Mutating a nanobody against Endonuclease V

Target, viral Endonuclease V: MTRVNTIDPTLLLDQHLTREYQEITRVSTLARPYTAKDRVPKAYTLGTGHVIFFYDKGEFLRKRCELLYAECIRRGFNVEYKEYRAHPNGMNKDWQPSMSDHLVNLQRLQEKLDMKPDWYRYLREDLNDPHHYENLPLLVRL

Starting nanobody binder, numbered sequentially rather than by an antibody scheme: QVQLQESGGGLVQAGGSLRLSCAASGSSFSISYAGWYRQAPGKQREFVAISKDGKTESAGSVKGRFTISRDNAKNTVYLQMNSLEPEDTAVYYCNVEISNRNYWGQGTQVTVSA

Structure prediction before any mutation:
């Protein structure tokens, strides 16, 4: 399932970072049959409606895709630059995640880390902190 | 120990050019990664350009207009900004990596008037 995270890509563990970069452009493809008349969920969630929530947020996704790319390169991953394709029908709003959106995202990311604690890496090295996402202060300056 | 000195920002008319500089001091090691980012008030930070391992890349919105470069002898990174547009108005930040440590500049304002 395609998941768009909210937190700064520099805070993502390697596997979360590279997975999101691989998948984020799928949202543009999935949004193509959607029109401005179709309902978009009002809230960021991790379940039903997660991807549809982003169908009118093409500008947010465009900027995030480039930030994910830059962080992948900074960490030494061999990824290709991908242009994020604009959503059709003017569905290219920007969006600013709220504090509650970040908390929801961090809880899920920590849940995934808890399921496979020995598998995750940061900066291509084994992770030292099994509570990585729980221990992050929420960043309001970035 | 490492300190970054950003310069070259300011006010410029649309169509003009600026060259931003980011000089690292306090280390005998070379910059291994360099990047430029920008942020306008109330907006998400944007990627602008990066340089690592002989590879450079610019964001789609500035491709062909902005060029990252560096002078390893001076441990300095540059951003050449041509054909500036009002949409380029933002605080620009350099980000460098030296000896596996990451450093951010404090930012320099670039304002492009119509």
């Amino acid at each position: 399932m395609t998941r768009v995270n909210t937190i700064d890509p520099t805070l993502l563990l390697d596997q979360h970072l590279t997975r999101e970069y691989q998948e984020i452009t799928r949202v543009s493809t999935l949004a193509r049959p959607y029109t401005a008349k179709d309902r978009v969920p009002k809230a960021y969630t991790l379940g039903t409606g997660h991807v549809i929530f982003f169908y009118d947020k093409g500008e947010f996704l465009r900027k995030r895709c480039e930030l994910l790319y830059a962080e992948c390169i900074r960490r030494g991953f061999n990824v290709e630059y991908k242009e994020y394709r604009a959503h059709p029908n003017g569905m290219n709003k920007d969006w600013q995640p709220s504090m509650s959106d970040h908390l929801v995202n961090l809880q899920r990311l920590q849940e995934k880390l808890d399921m496979k604690p020995d598998w995750y890496r940061y900066l291509r090295e084994d992770l030292n902190d099994p509570h990585h996402y729980e221990n992050l202060p929420l960043l309001v300056r970035l | 120990q490492v300190q970054l000195q950003e310069s070259g920002g300011g006010l410029v008319q649309a169509g003009g050019s600026l060259r931003l500089s980011c000089a690292a001091s306090g280390s005998s090691f070379s910059i291994s990664y360099a990047g430029w980012y920008r942020q306008a008030p109330g907006k998400q930070r944007e990627f602008v350009a990066i340089s690592k391992d002989g590879k450079t890349e610019s964001a789609g919105s500035v491709k062909g207009r902005f060029t990252i470069s560096r002078d390893n002898a001076k441990n300095t990174v540059y951003l050449q900004m041509n054909s500036l547009e009002p949409e380029d108005t933002a605080v620009y930040y350099c980000n460098v990596e030296i000896s596996n440590r990451n450093y951010w500049g404090q930012g320099t304002q670039v304002t492009v008037s119509a």

All structures and changes in binding described here were predicted by computation, and none was measured.

1. Binding to the target was examined for the Glu97Asp variant, and the result was a predicted gain over the starting design. In the binder's CDR3, Glu97 had formed a salt bridge with target Arg74. Aspartate, one methylene shorter, kept that bridge and also rested against the arginine. The shorter side chain probably allowed a snugger fit with less flexibility to lose on binding. Glu97Asp was carried forward.

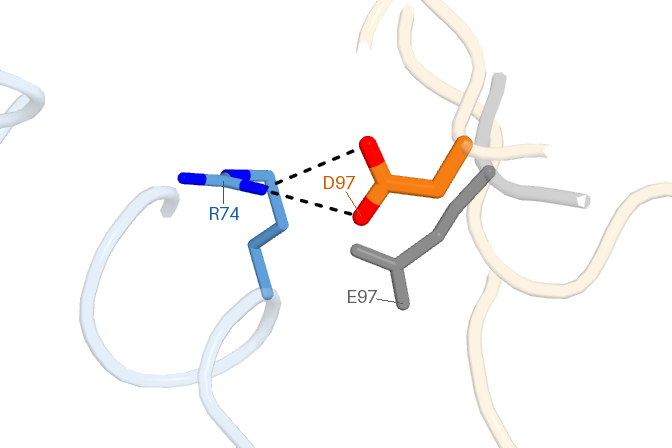
Glu97Asp is shown beside target Arg74, with the old side chain in gray, the new one in orange and the target residue in blue. Each close-up shows one of several predicted models, with close polar atoms joined by dashes; a bond that most other predictions lack is treated as absent in the text.

2. Once Ala59Trp was introduced in CDR2, the binder was predicted to hold the target far more loosely than the best design so far. Ala59 had only grazed target Glu66 and Tyr81. With tryptophan there, no reliable binding arrangement emerged, so its contacts could not be read. A large indole ring may simply not have fitted where a methyl group had been, and alanine stayed.

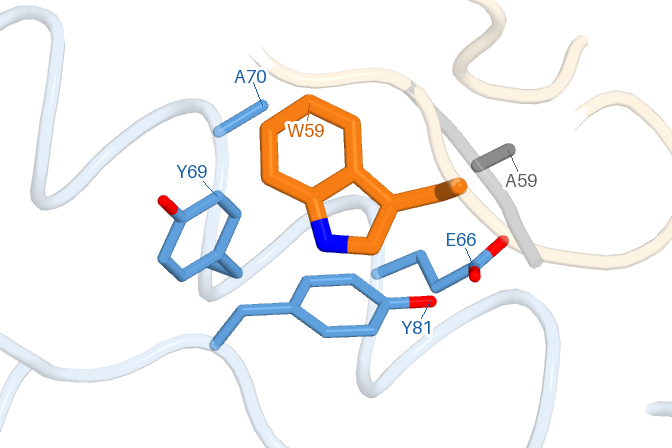
Ala59Trp is laid onto the earlier design's pose, with target Glu66, Tyr69, Ala70 and Tyr81.

3. The Glu57Tyr mutant was expected to bind far less avidly than the best design so far. Glu57, in the binder's CDR2, had lain against target Tyr69 and Tyr81. The new tyrosine kept Tyr69 but traded Tyr81 for target Ile73, while binder Ile50 lost its own contact with Tyr69. An aromatic ring can look like a natural partner for tyrosines, but here it seemed to disturb the existing packing. The mutation was dropped.

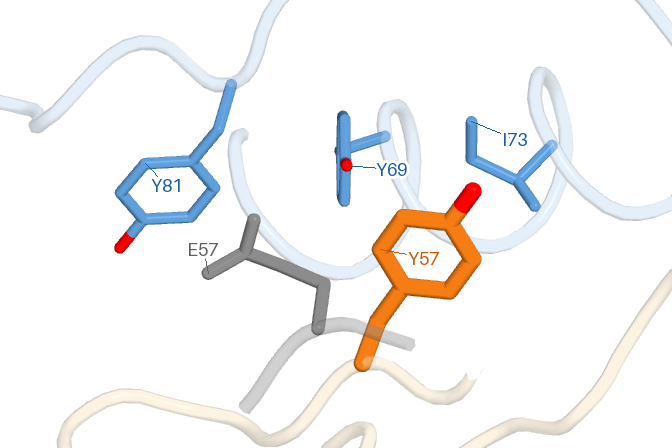
Glu57Tyr is shown with target Tyr69, Ile73 and Tyr81.

4. Against the target, the Asp97Gln form was predicted to perform far worse than the best design so far. Glutamine made only faint contact with target Arg74, giving up both the salt bridge and the close packing, and the binder shifted on the target. This mutation removed the charge and lengthened the side chain at once, so the loss could not be assigned to charge alone. Asp97 was kept.

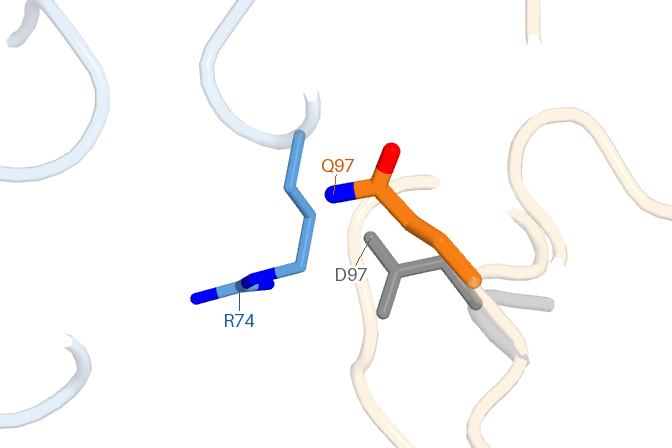
Asp97Gln is shown with target Arg74.

5. With Glu57Phe swapped in, the nanobody ended up a much weaker predicted binder than the best design so far. Phenylalanine touched target Tyr69 but no longer Tyr81. Binder Ile50 again lost Tyr69, and the backbone of binder Gly60 lost its hydrogen bond to Tyr81. Elsewhere, binder Phe47 met target Leu67, the backbone of binder Asn100 hydrogen-bonded to target Asn135, and binder Arg101 formed a salt bridge with target Glu134. These additions apparently did not make up for the disruption around the two tyrosines, and Glu57 stayed.

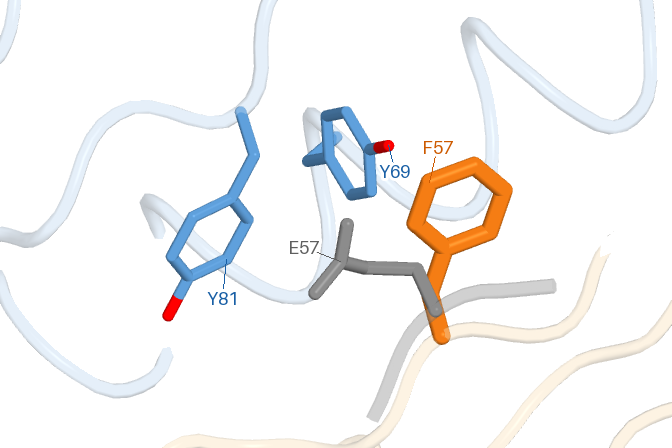
Glu57Phe is shown with target Tyr69 and Tyr81.

6. In the model, Asp97Arg appeared to leave the binder far worse at binding than the best design so far. The complex could not be placed with any certainty. Aspartate had paired with target Arg74, so a long, positively charged replacement plausibly brought both repulsion and crowding. The mutation was not kept.

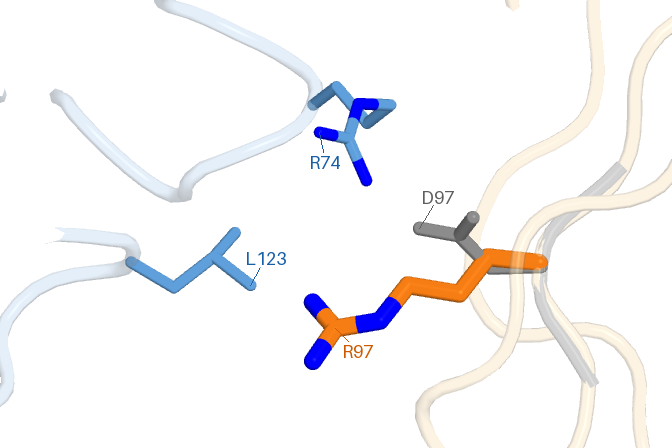
Asp97Arg is laid onto the earlier design's pose, with target Arg74 and Leu123.

7. Binding was next examined for the Asp97Ile variant, and the result was a large predicted loss relative to the best design so far. Again there was no dependable structure to inspect. Isoleucine is branched and nonpolar, and it may have put awkward bulk next to target Arg74 while offering nothing to replace the salt bridge. Aspartate remained.

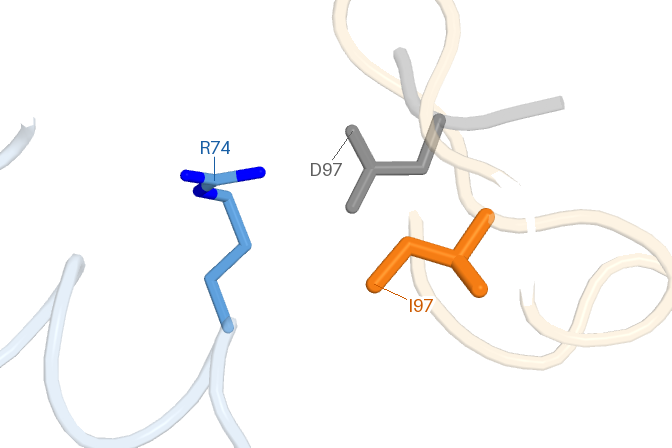
Asp97Ile is shown with target Arg74.

8. Once Asn102Asp was introduced in CDR3, the binder was computed to hold the target far more loosely than the best design so far. Both asparagine and aspartate only brushed target Arg74, so the added negative charge made no new salt bridge. Binder Lys52 also lost its hydrogen bond to the backbone of Arg74. These small changes did not readily explain so large a loss. Asn102 was retained.

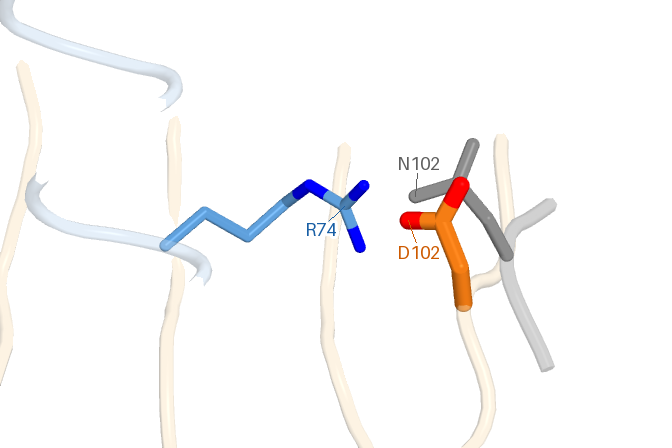
Asn102Asp is shown with target Arg74.

9. The Ile50Leu mutant was expected to bind more avidly than the best design so far. This CDR2 position sat against Tyr69, Ala70 and Ile73, a largely hydrophobic patch on a target helix, and leucine touched the same residues. Binder Gln44, in the framework, gained a contact with target Lys63. Leucine has the same size as isoleucine but branches farther from the backbone, which may have matched the patch better. Ile50Leu was carried forward alongside Glu97Asp.

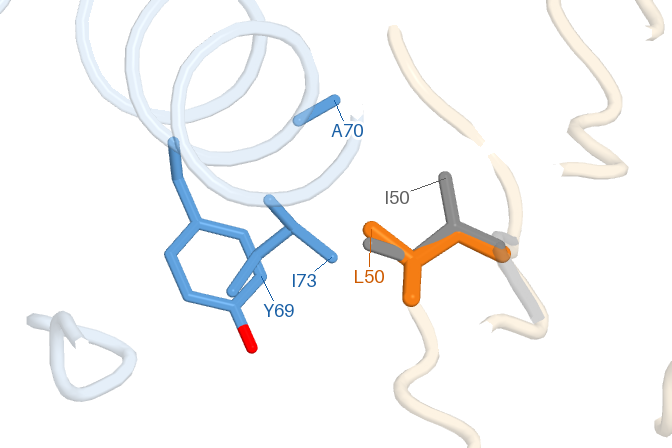
Ile50Leu is shown with target Tyr69, Ala70 and Ile73.

10. Against the target, the Tyr33Gly form was predicted to perform far worse than the best design so far. Tyr33, in the binder's CDR1, had leaned on target Arg74, and the glycine design gave no trustworthy placement. Removing the side chain probably left the arginine without that support and may also have loosened the binder's backbone. Tyrosine stayed.

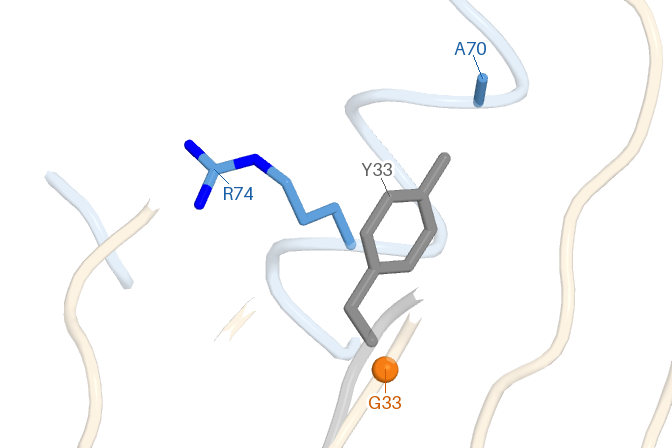
Tyr33Gly is laid onto the earlier design's pose, with target Ala70 and Arg74.

11. With Asp97Ser swapped in, the nanobody ended up with about the same predicted binding as the best design so far. Serine lost the salt bridge and scarcely reached target Arg74. Binder Phe47 gained target Leu67, while binder Gln44 and Lys52 lost their packing against target Lys63 and Arg74, respectively. The salt bridge thus seemed dispensable, at least with Leu50 present. Taken with the glutamate, glutamine, arginine and isoleucine designs, this suggested that position 97 favored a short, polar side chain. Serine offered no gain, so Asp97 stayed.

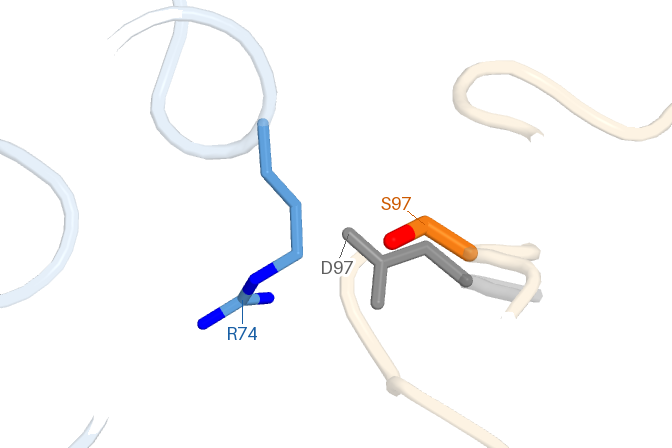
Asp97Ser is shown with target Arg74.

12. In the model, Glu57Trp appeared to leave the binder much worse at binding than the best design so far. Tryptophan kept contact with target Tyr69 and Tyr81, and binder Gln44 and Phe47 gained target Leu67. However, the hydrogen bonds from binder Lys52 to target Arg74 and from binder Gly60 to target Tyr81 disappeared, and binder Glu46 now sat near the like charge of target Glu66 instead of target Glu59. As with tyrosine and phenylalanine, the likely cause was ring bulk unsettling nearby contacts, loss of the negative charge, or both. Glu57 was kept.

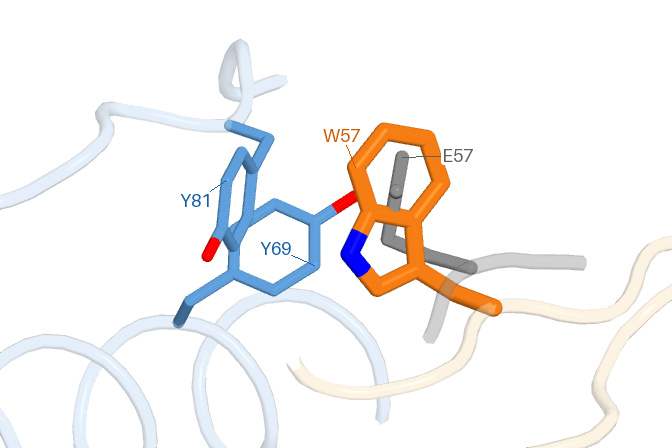
Glu57Trp is shown with target Tyr69 and Tyr81.

13. Binding was examined for the Asn102Ser variant, and the predicted result was rough parity with the best design so far. Serine, like asparagine, made only glancing contact with target Arg74. Binder Lys52 lost its hydrogen bond to that residue's backbone, just as with Asn102Asp, so this bond alone was unlikely to explain the earlier loss. Position 102 may instead have tolerated neutral polar groups better than a negative charge. The mutation was not carried forward.

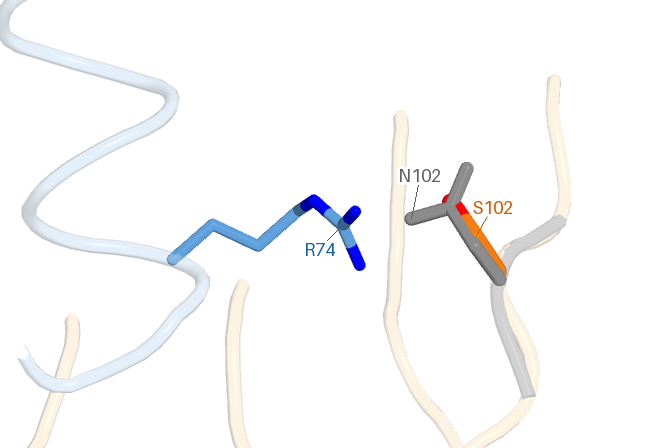
Asn102Ser is shown with target Arg74.

14. Once Tyr33Ser was introduced, the binder was predicted to hold the target much more loosely than the best design so far. Serine hardly reached target Arg74, where the ring had lain. Packing was also lost between binder Tyr37 and target Ala70, binder Leu50 and target Tyr69, and binder Lys52 and target Ile73. A new hydrogen bond from binder Glu57 to target Tyr69 and a contact from binder Phe47 to target Leu67 evidently did not compensate. Together with the glycine design, this suggested that the large side chain helped seat the binder on the helix. Tyr33 remained.

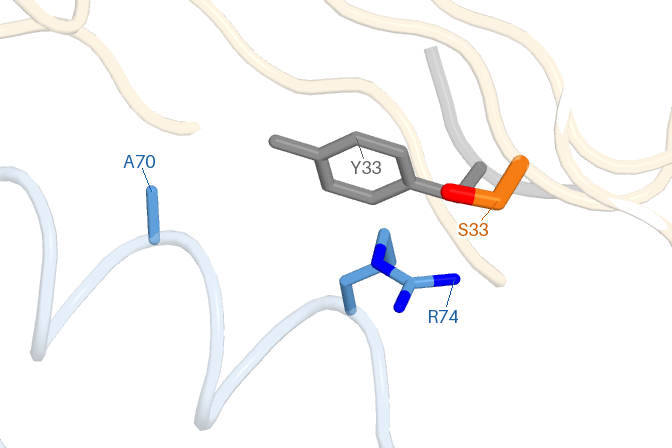
Tyr33Ser is shown with target Ala70 and Arg74.

15. The Ala59Ser mutant was expected to bind about as avidly as the best design so far. Where alanine had only skimmed the surface, serine formed a hydrogen bond to target Glu66, and binder Glu46 no longer lay close to the like charge of target Glu59. Both changes looked favorable, but a new hydrogen bond often just replaces one made with water, which may explain the even result. Ala59 was retained.

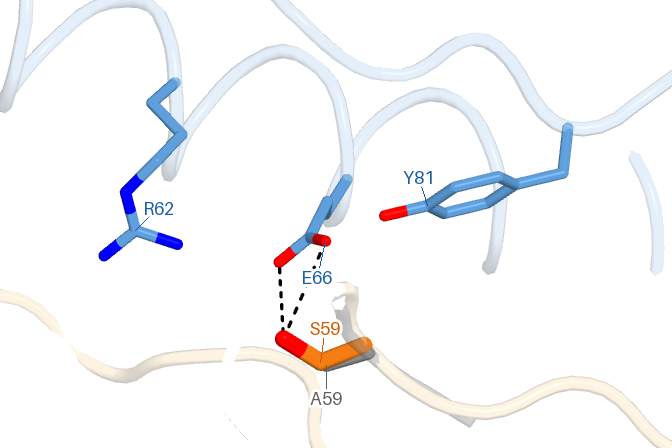
Ala59Ser is shown with target Arg62, Glu66 and Tyr81.

The best design overall was Ile50Leu+Glu97Asp. It was predicted to bind far better than the starting nanobody, and its interface was modelled with confidence.

Final sequence: QVQLQESGGGLVQAGGSLRLSCAASGSSFSISYAGWYRQAPGKQREFVALSKDGKTESAGSVKGRFTISRDNAKNTVYLQMNSLEPEDTAVYYCNVDISNRNYWGQGTQVTVSA

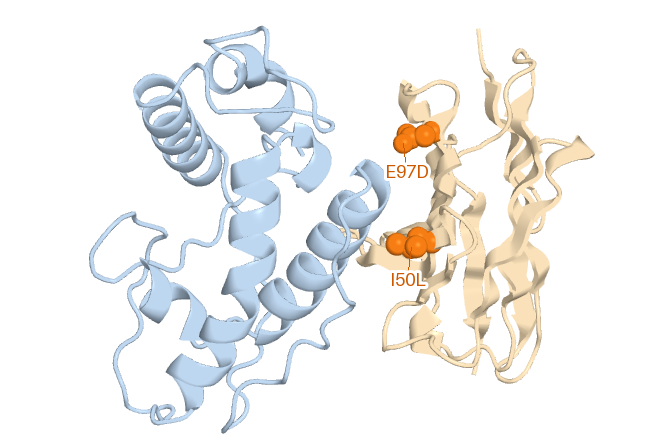
The whole final complex is shown with the target in pale blue, the binder in pale orange, and the Ile50Leu and Glu97Asp side chains as orange spheres.

The predictions favored a binder that surrounded target Arg74 and covered the adjoining helix face. Around the arginine, they favored tyrosine at binder position 33 and a short polar residue at 97, where aspartate and serine did about equally well, with binder Lys52 alongside. Against target Tyr69, Ala70 and Ile73, they preferred leucine to isoleucine at position 50. Beside target Tyr81, they favored glutamate at 57 and a small residue at 59.

The binder's framework supplied the rest of the modelled interface through packing by Tyr37, Gln44 and Phe47, backbone hydrogen bonds from Gly60, and salt bridges from Arg45 and Glu46 to target Asp8 and Arg62, respectively. These positions, like Lys52, were never varied, so their preferences remained unknown. The predictions disfavored aromatic rings at 57, tryptophan at 59, very small residues at 33, long or nonpolar residues at 97, and aspartate at 102. Overall, they favored modest changes in side-chain length and shape that preserved the chemistry of an existing contact.